The target is a PPM-type phosphatase domain-containing protein from Actinomycetes.

Target sequence: MRTSWGSATDRGLVREVNEDALLAYPPVFLVADGMGGHDAGDLASRIAVEEFAQLAGQAAATADDVHACFTRTAARIRGEFTGGRQGGTTVAGVAVTEHDGGAYWLVFNVGDSRVYRWSDGALEQVSVDHSVVQELLDLGEIDEAGAAQHPERHVLTRALGTGDAPEPDYWLLPAGLDDRLLICTDGLTREVQDEDLAAVLAATEDAQAAAAALVGLALDRGARDNVSVVVVDVATSAGAHDDVHITVPRPGAELGVHQWDEMLNGATVPRPARPRGPVFPVTTPTPARGIDRLRRDEPAPPPPDDTRDESTTPEETRP

Starting minibinder sequence: MIIFRGPKREGNIKLIEVEPDGLTEEEQKEFDELVKEINKEGLSFNESIDKVLEFLKEKEEQR

Structure prediction before any mutation:
């Protein structure tokens, strides 16, 4: 199976650091939304990317390897935080798996980041949020309108690195030739409704351009939280976008979150040997902010905000 | 679409919950027995997926 993709991440207009992280390198594509004060969220989301990056560059992942990434991530996060520091992250994404010679998307989720499928002009959320309002919806205790206005609409029920063993949800989808996946943190979905998500995905053929447009739309609407997006297409036949020259990040080599972010920012592609012009698509985005601690957690301060207890409660969650 | 929850406890593949779509009541009963067998055998996550996909493929071909 061949893929083409794009990714974009932005701190947003209110938060002082970006505690989101992403990985977009076949066979794995994910976003992680970090939470906790004193840089705990930035470290937690970075740990998730580092562990899942061990799968990068393989033709396909196995479901067991994906689950092992969750287990290792949870253990590392718990090992990093002692005393008064608390940290955790959401993880939502997909991995290419192979079963009986067929290619599949293994969709995975812990938290309220999301995976959508756009197919045949319709957008469907594949993942189910691990949130208080989602549980109430599933029980029939509220409806969608009640969920949107619920006092606990931002409260998570699961996050990675808090509590005991992780309990991810998984979905298995055949990898369809006309499918487009959208993987995003709640900084997108808090600003942009599903109808506008679908419209951008429909209007924008290039996956990198679609990812950039979605982040840009969230920024135009106030971007009160960190925003991260990965868009993945199944590429077909000659002229596919998956034949590019790329510098492969070194998975797990060190504190690779900022290195991964720099390398993944629109430059990550499958490894096919198809002849085509190299595309560093991309436009590059900026690694500059992802280097050092620019991706650290920040509290959700109101302006003017001068305290850096960073992201102790990003809007996404507190378990 | 197939929902998998697990493996629970102690690392890989101890207990899996599976929620398939589109099964008839009779097929769901057969599927429930398959899941019990998978969990009793302690198959890996990937092996469990293979068993579930094999079952679903058989039911689709019988329709």
């Amino acid at each position: 199976m061949r893929t083409s993709w794009g990714s974009a991440t932005d701190r947003g207009l209110v938060r002082e650091v970006n505690e989101d992280a992403l990985l977009a390198y076949p066979p794995v594509f994910l976003v992680a939304d970090g939470m906790g004060g004193h840089d705990a969220g930035d470290l937690a989301s970075r740990i998730a990317v580092e562990e899942f990056a061990q799968l990068a560059g393989q033709a396909a992942a196995t479901a067991d390897d994906v689950h092992a990434c969750f287990t290792r991530t949870a253990a590392r996060i718990r090992g990093e935080f002692t005393g008064g520091r608390q940290g955790g992250t959401t993880v939502a994404g997909v991995a290419v798996t192979e079963h009986d010679g067929g290619a599949y998307w293994l969709v995975f989720n812990v938290g309220d980041s999301r995976v959508y499928r756009w197919s045949d002009g319709a957008l469907e959320q594949v993942s189910v949020d691990h949130s208080v309002v989602q549980e109430l919806l599933d029980l029939g205790e509220i409806d969608e309108a009640g969920a949107a206005q619920h006092p606990e609409r931002h409260v998570l029920t699961r996050a990675l690195g808090t509590g005991d063993a992780p309990e991810p949800d998984y979905w298995l989808l055949p990898a369809g030739l006309d499918d487009r996946l959208l993987i995003c943190t709640d900084g997108l979905t808090r600003e942009v409704q599903d109808e506008d998500l679908a419209a951008v995905l429909a209007a924008t053929e290039d996956a990198q351009a679609a990812a950039a447009a979605l982040v840009g739309l969230a920024l135009d609407r106030g971007a009160r939280d960190n925003v991260s997006v990965v868009v993945v297409d199944v590429a077909t036949s000659a002229g596919a976008h998956d034949d590019v020259h790329i510098t492969v990040p070194r998975p797990g080599a060190e504190l690779g979150v900022h290195q991964w972010d720099e390398m993944l920012n629109g430059a990550t592609v499958p490894r096919p040997a198809r002849p085509r012009g190299p595309v560093f698509p991309v436009t590059t985005p900026t690694p500059a902010r992802g280097i050092d601690r620019l991706r650290r957690d920040e509290p959700a301060p109101p302006p003017p905000d001068d305290t850096r207890d960073e992201s102790t409660t990003p809007e996404e969650t507190r378990p | 679409m197939i929902i998998f929850r697990g493996p629970k406890r102690e690392g890989n593949i101890k207990l899996i919950e599976v929620e398939p779509d589109g099964l008839t009541e009779e097929e769901q009963k057969e599927f429930d027995e398959l899941v019990k067998e998978i969990n009793k055998e302690g198959l890996s996550f990937n092996e469990s997926i293979d068993k579930v996909l094999e079952f679903l493929k058989e039911k689709e071909e019988q329709r």

All structures and binding outcomes described here are computer predictions rather than measurements.

## Variant 1: position 50

Substituting aspartate 50 to proline in the binder's second helix is predicted to diminish binding sharply. Asp50 hydrogen-bonds to the target's His99, whereas proline makes no lasting contact, and the binder shifts. Proline also lacks the backbone NH that a helix relies on, so distortion may compound the lost bond. The parent sequence stays.

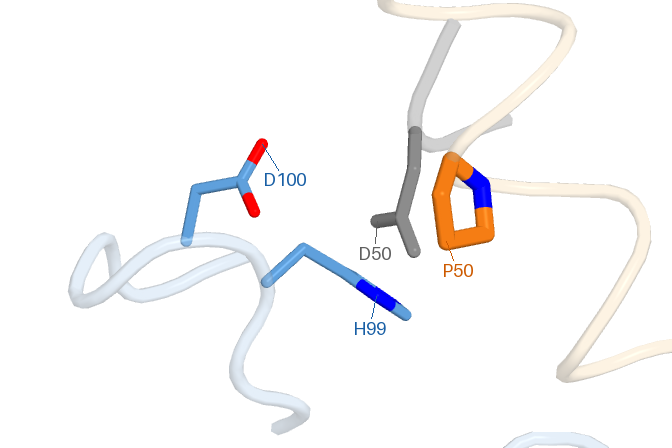
Aspartate 50 to proline near target His99 and Asp100, with the old side chain in gray, the new one in orange and target residues in blue. In every panel, a dashed line is a polar contact in that particular model; the text counts only contacts that most of the models share.

## Variant 2: position 46

Changing asparagine 46 to leucine, in the same helix, gives a variant that badly underperforms in silico. Asn46 rests against the target's Thr62 and hydrogen-bonds with Ala63 and Asp64. With leucine, the model cannot place the binder reliably. A greasy side chain probably leaves this polar site unsatisfied, and Asn46 is retained.

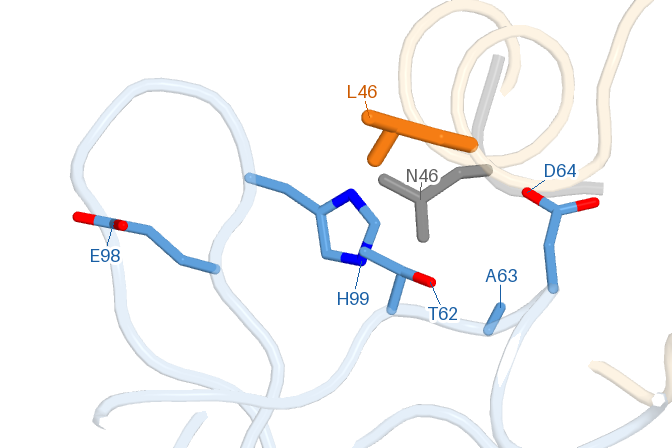
Asparagine 46 to leucine, overlaid on the parent's pose near target Thr62, Ala63 and Asp64.

## Variant 3: positions 4, 5 and 45

Together, phenylalanine 4 to aspartate, arginine 5 to proline and phenylalanine 45 to isoleucine are predicted to diminish binding severely. In the parent's first strand, Phe4 pairs backbone to backbone with the target's Tyr170, and Arg5 forms a salt bridge with its Asp169. From the second helix, Phe45 covers target Ala63, Asp64 and Tyr170. The discarded variant has no dependable pose. Proline suits strands poorly, but no single substitution can be blamed.

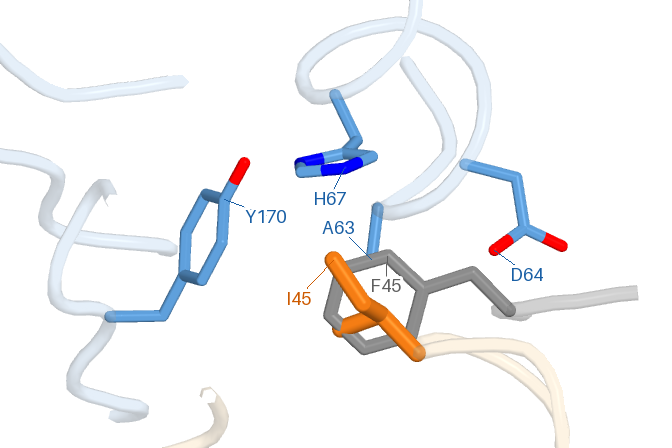
Phenylalanine 45 to isoleucine beside target Ala63, Asp64, His67 and Tyr170.

## Variant 4: position 46

With asparagine 46 to arginine, the variant underperforms the parent by a wide margin in silico, and its placement is uncertain. Arginine can donate hydrogen bonds, but is probably too long to reach the target's Ala63 backbone as asparagine does. Taken with leucine, this suggests that the site needs compactness as well as polarity. The parent is unchanged.

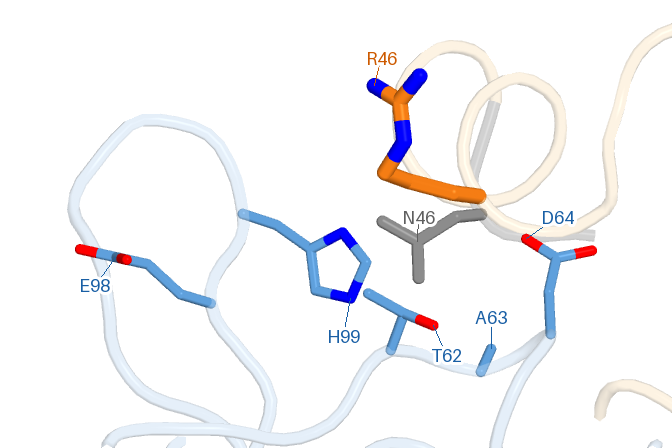
Asparagine 46 to arginine, superimposed on the parent's pose near target Thr62, Ala63 and Asp64.

## Variant 5: position 48

Serine 48 to threonine is predicted to boost binding. Neither side chain at this second-helix position holds a contact with the target, but the binder moves and its Phe4 now leans against the target's Tyr170. The added methyl group may act indirectly, through the binder's own packing. This variant becomes the parent sequence.

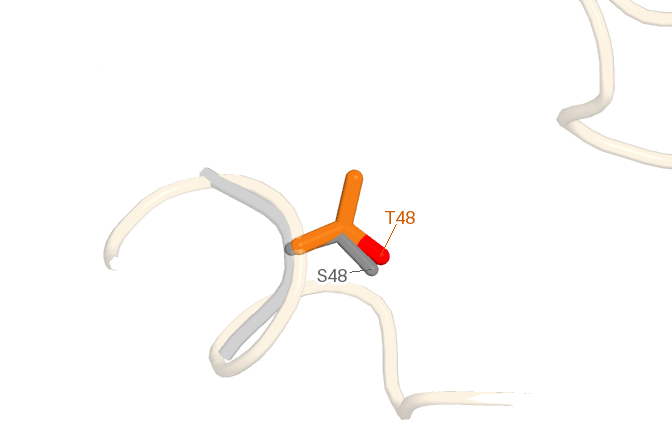
Serine 48 to threonine, with no target residue near enough to draw.

## Variant 6: position 46

Substituting asparagine 46 to serine leaves predicted binding about level. Serine preserves the hydrogen bonds to the target's Ala63 and Asp64 and engages Asp64 further, while the binder's Phe45 loses its packing against that aspartate. The result fits a preference for small polar side chains here, but the parent keeps asparagine.

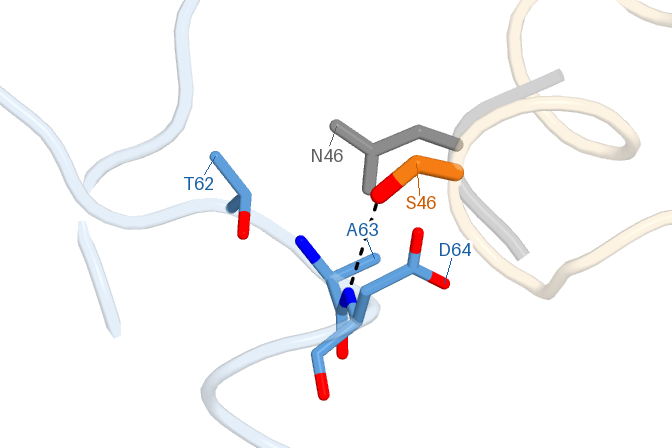
Asparagine 46 to serine beside target Thr62, Ala63 and Asp64.

## Variant 7: positions 8, 49 and 57

A variant combining lysine 8 to arginine, isoleucine 49 to histidine and lysine 57 to phenylalanine greatly underperforms in silico. Lys8, in the second strand, only grazes the target's Glu167. In the second helix, Ile49 nestles against target His99 and Leu172, and Lys57 forms a salt bridge with target Asp100. No reliable complex emerges for the variant. Making a hydrophobic contact polar and removing a charge pair are both plausible causes, and none of the substitutions is kept.

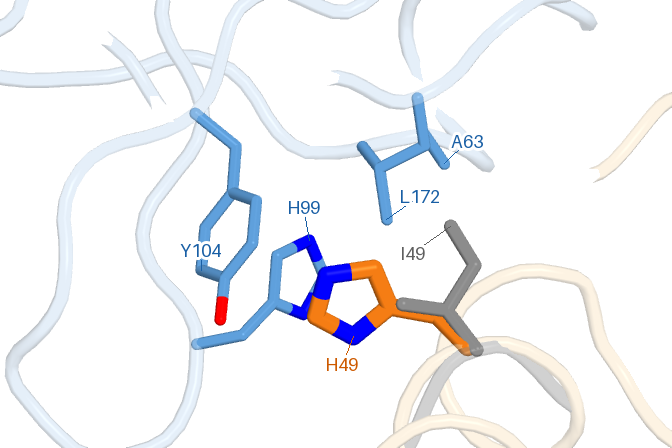
Isoleucine 49 to histidine, overlaid on the parent's pose among target Ala63, His99, Tyr104 and Leu172.

## Variant 8: position 2

Isoleucine 2 to methionine, in the binder's N-terminal loop, is predicted to diminish binding. Both residues touch the target's Leu172 and hydrogen-bond to its backbone, so the contacts do not explain the drop, although the pose moves. Branched isoleucine may hold an extended backbone better than flexible methionine. Ile2 stays.

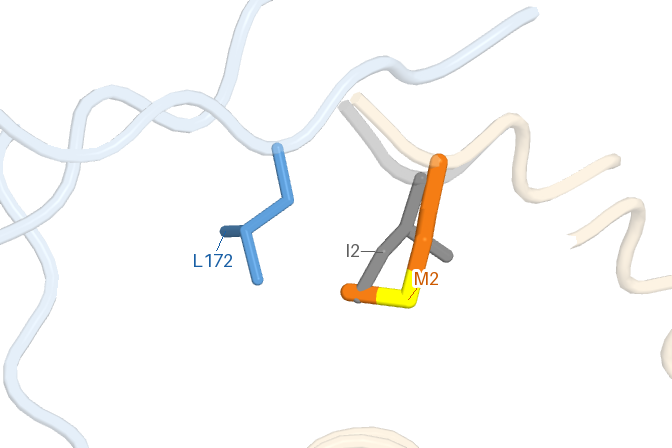
Isoleucine 2 to methionine next to target Leu172.

## Variant 9: positions 2, 45, 49 and 50

This variant carries isoleucine 2 to valine, phenylalanine 45 to tyrosine, isoleucine 49 to methionine and aspartate 50 to glutamate, and it underperforms heavily in silico. Val2 loses the backbone bond to the target's Leu172, and Glu50 touches the target's His99 without hydrogen-bonding to it. Tyr45 trades packing against target Asp64 for His67, while Met49 additionally reaches target Ala63. Substitutions that look conservative can together cost specific bonds, though their individual shares are unknown. The parent stands.

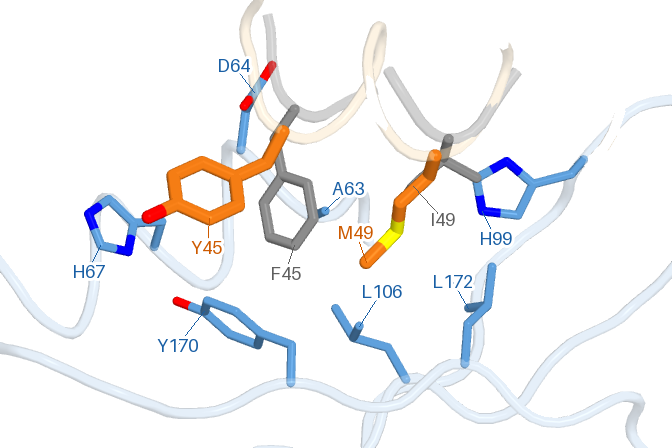
Phenylalanine 45 to tyrosine and isoleucine 49 to methionine near target Ala63, His67, His99, Tyr170 and Leu172.

## Variant 10: positions 5, 10, 45 and 49

Arginine 5 to glutamine, glutamate 10 to glycine, phenylalanine 45 to methionine and isoleucine 49 to tyrosine are jointly predicted to diminish binding steeply. Gln5 merely brushes the target's Asp169, against which arginine lay, and position 10 makes no stable contact either way. Met45 adds target His67 to its neighbors, and Tyr49 adds target Ala63 and Leu106. Wider contact need not mean better fit: tyrosine may crowd the site, or glycine may loosen the binder's second strand. The variant is dropped.

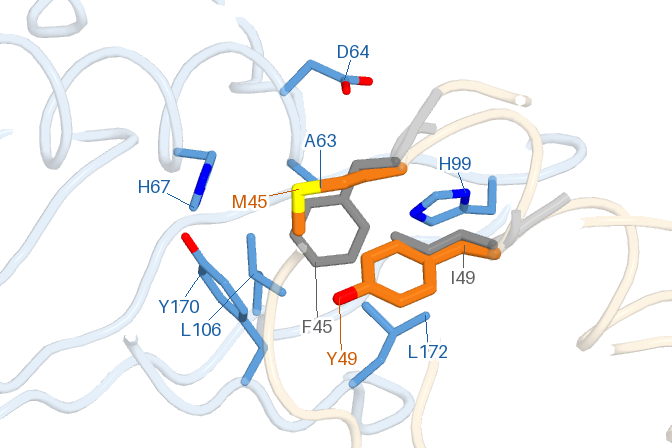
Phenylalanine 45 to methionine and isoleucine 49 to tyrosine near target Ala63, His67, His99, Leu106 and Leu172.

## Variant 11: position 9

Arginine 9 to histidine makes no appreciable difference in silico. Neither residue at this second-strand position engages the target steadily, which probably explains the tolerance. The parent retains Arg9.

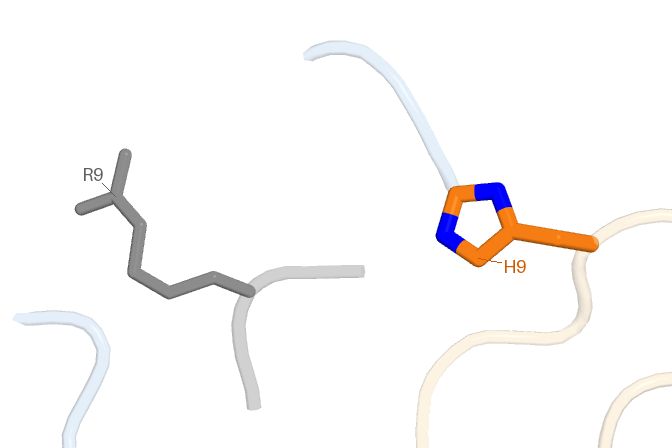
Arginine 9 to histidine, with the parent overlaid on the new pose and no target residue close enough to show.

## Variant 12: position 45

On its own, phenylalanine 45 to isoleucine underperforms in silico. Isoleucine still meets the target's Ala63 and Tyr170, and its backbone still bonds to Asp64, but its packing moves from Asp64 to His67. A flat aromatic ring probably fills this site better than a shorter, branched chain, and Phe45 is kept. The loss is milder than in variant 3, suggesting that the strand substitutions there also mattered.

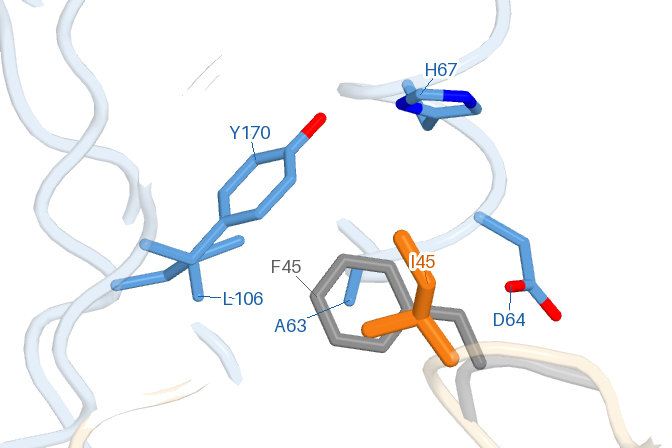
Phenylalanine 45 to isoleucine among target Ala63, Asp64, His67, Leu106 and Tyr170.

## Variant 13: positions 13, 15, 22 and 46

Combining isoleucine 13 to lysine, leucine 15 to isoleucine, glycine 22 to leucine and asparagine 46 to serine is predicted to boost binding. Ser46 again adds hydrogen bonding and close contact with the target's Asp64. In the third strand, position 13 gives up a faint contact with target His67, while position 15, like loop position 22, stays clear of the target. Because serine alone was neutral, the gain probably involves the other substitutions, perhaps through the binder's fold. All four enter the parent sequence.

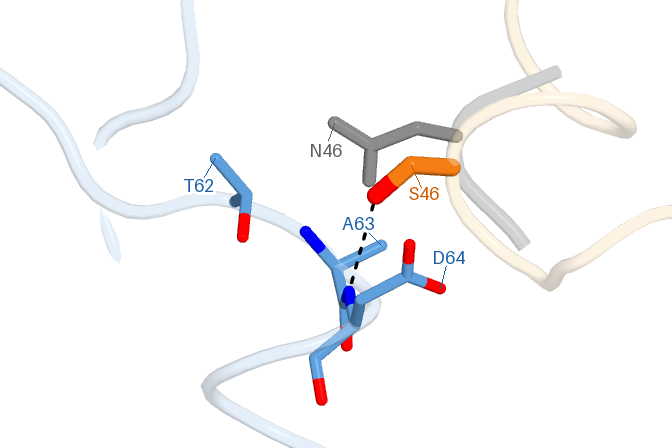
Asparagine 46 to serine alongside target Thr62, Ala63 and Asp64.

## Variant 14: position 2

The substitution of isoleucine 2 to phenylalanine underperforms the new parent in silico. The ring lies against the target's Trp171 and Leu173, and the strand slides: the binder's Ile3 takes over the backbone bond to target Leu172, while Phe4 loses its bond to target Tyr170. The new packing apparently fails to compensate. As with methionine, losing isoleucine's branched shape may matter, and Ile2 remains.

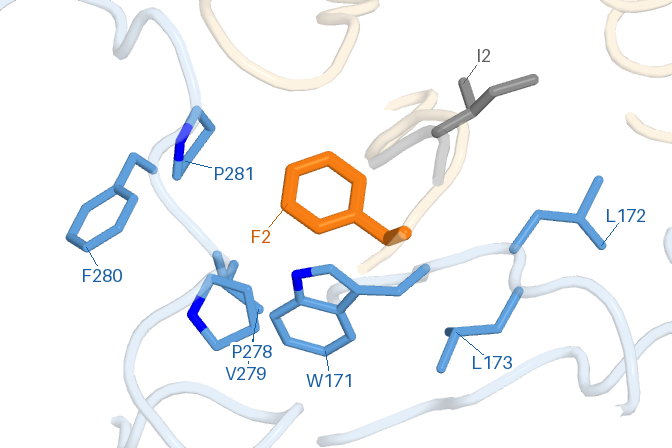
Isoleucine 2 to phenylalanine near target Trp171, Leu172 and Leu173, with the parent overlaid on the new pose.

## Variant 15: position 47

Predicted binding is essentially unchanged by glutamate 47 to lysine. Although it neighbors Ser46 in the binder's second helix, this position has no persistent target contact with either charge. The parent keeps glutamate.

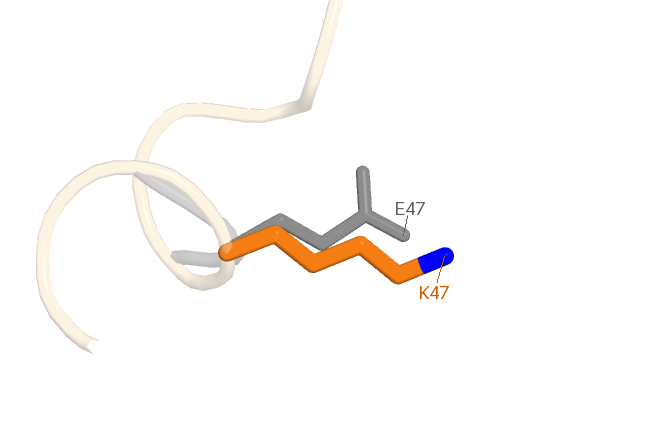
Glutamate 47 to lysine, with no target residue within drawing range.

## Variant 16: positions 5, 14 and 47

With arginine 5 to lysine, lysine 14 to leucine and glutamate 47 to lysine, the variant outperforms the parent in silico. Arg5 had only skimmed the target's Pro168 and Asp169, whereas Lys5 lies against Trp171, whose ring suits lysine's long hydrocarbon stem. The binder's Ile2 gives up its backbone bond to target Leu172 and settles against Val126, Trp171 and Leu173. Positions 14 and 47 remain off the interface. Lys47 alone was neutral, pointing to Lys5 or Leu14 without separating them. All three are carried forward.

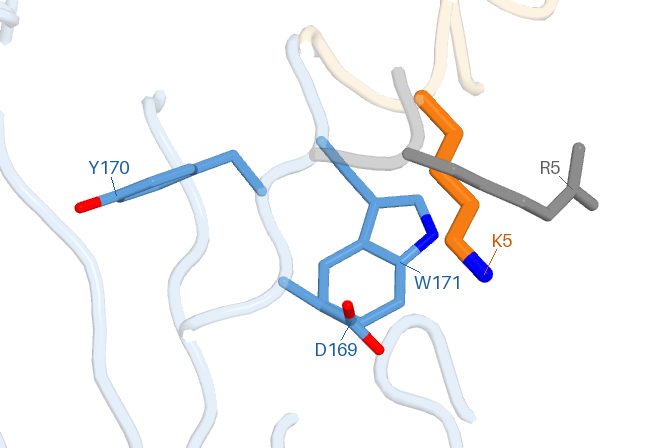
Arginine 5 to lysine beside target Asp169, Tyr170 and Trp171, with the parent superimposed on the new pose.

## Variant 17: position 8

Lysine 8 to tyrosine is predicted to boost binding. Lys8 sits near the target's Arg158, placing like charges together, whereas tyrosine makes no stable target contact and the pose adjusts. Relief of that repulsion is a likely explanation, and Tyr8 is adopted.

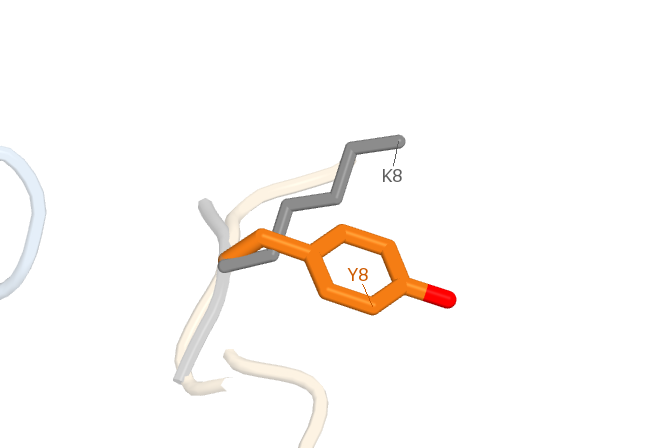
Lysine 8 to tyrosine, with the parent overlaid on the new pose and no target residue near enough to draw.

## The resulting design

Variant 17 is the best design overall. It far outperforms the starting sequence in silico, and its interface is modelled with confidence.

Final sequence: MIIFKGPYREGNKLIIEVEPDLLTEEEQKEFDELVKEINKEGLSFSKTIDKVLEFLKEKEEQR

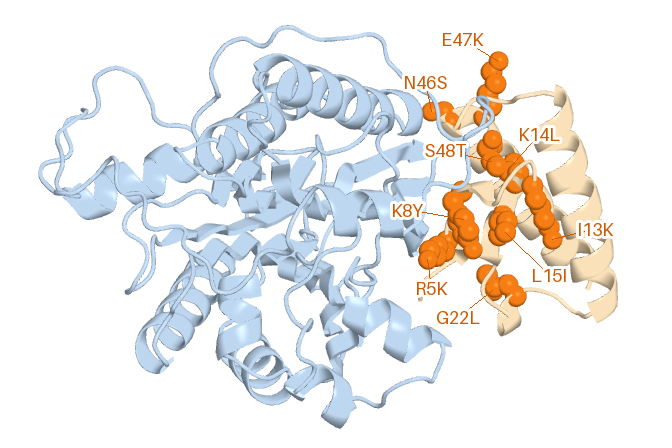
The whole final complex, with the target in pale blue, the binder in pale orange and side chains that differ from the start as orange spheres.

## What this target wants

The predictions favor a binder that pairs a strand with the target's Tyr170 to Leu172 stretch. In the final model, the backbones of binder Ile3 and Phe4 bond to Leu172, and that of Gly6 bonds to Tyr170. Hydrophobic side chains at positions 2 to 4 cover target Val126, Tyr104 and Trp171 through Pro174, with isoleucine preferred over methionine or phenylalanine at position 2. Lys5 suits both target Trp171 and, through a salt bridge, Asp169.

Along the binder's second helix, the predictions favor phenylalanine at position 45, against target Ala63, Leu106 and Tyr170. Position 46 needs a small polar residue, serine or asparagine, to bond with target Ala63 and Asp64, and the nearby Ser44 also bonds to Asp64. Aliphatic Ile49 and Leu53 cover target His99 and Leu172, while Asp50 hydrogen-bonds to His99 and Lys57 pairs with Asp100.

The predictions disfavor leucine or arginine at position 46, proline at 50, isoleucine at 45 and, probably, a positive charge near the target's Arg158. Replacing several interface residues at once fares poorly throughout, whereas every predicted gain includes a substitution outside the direct contacts, making such positions worth exploring.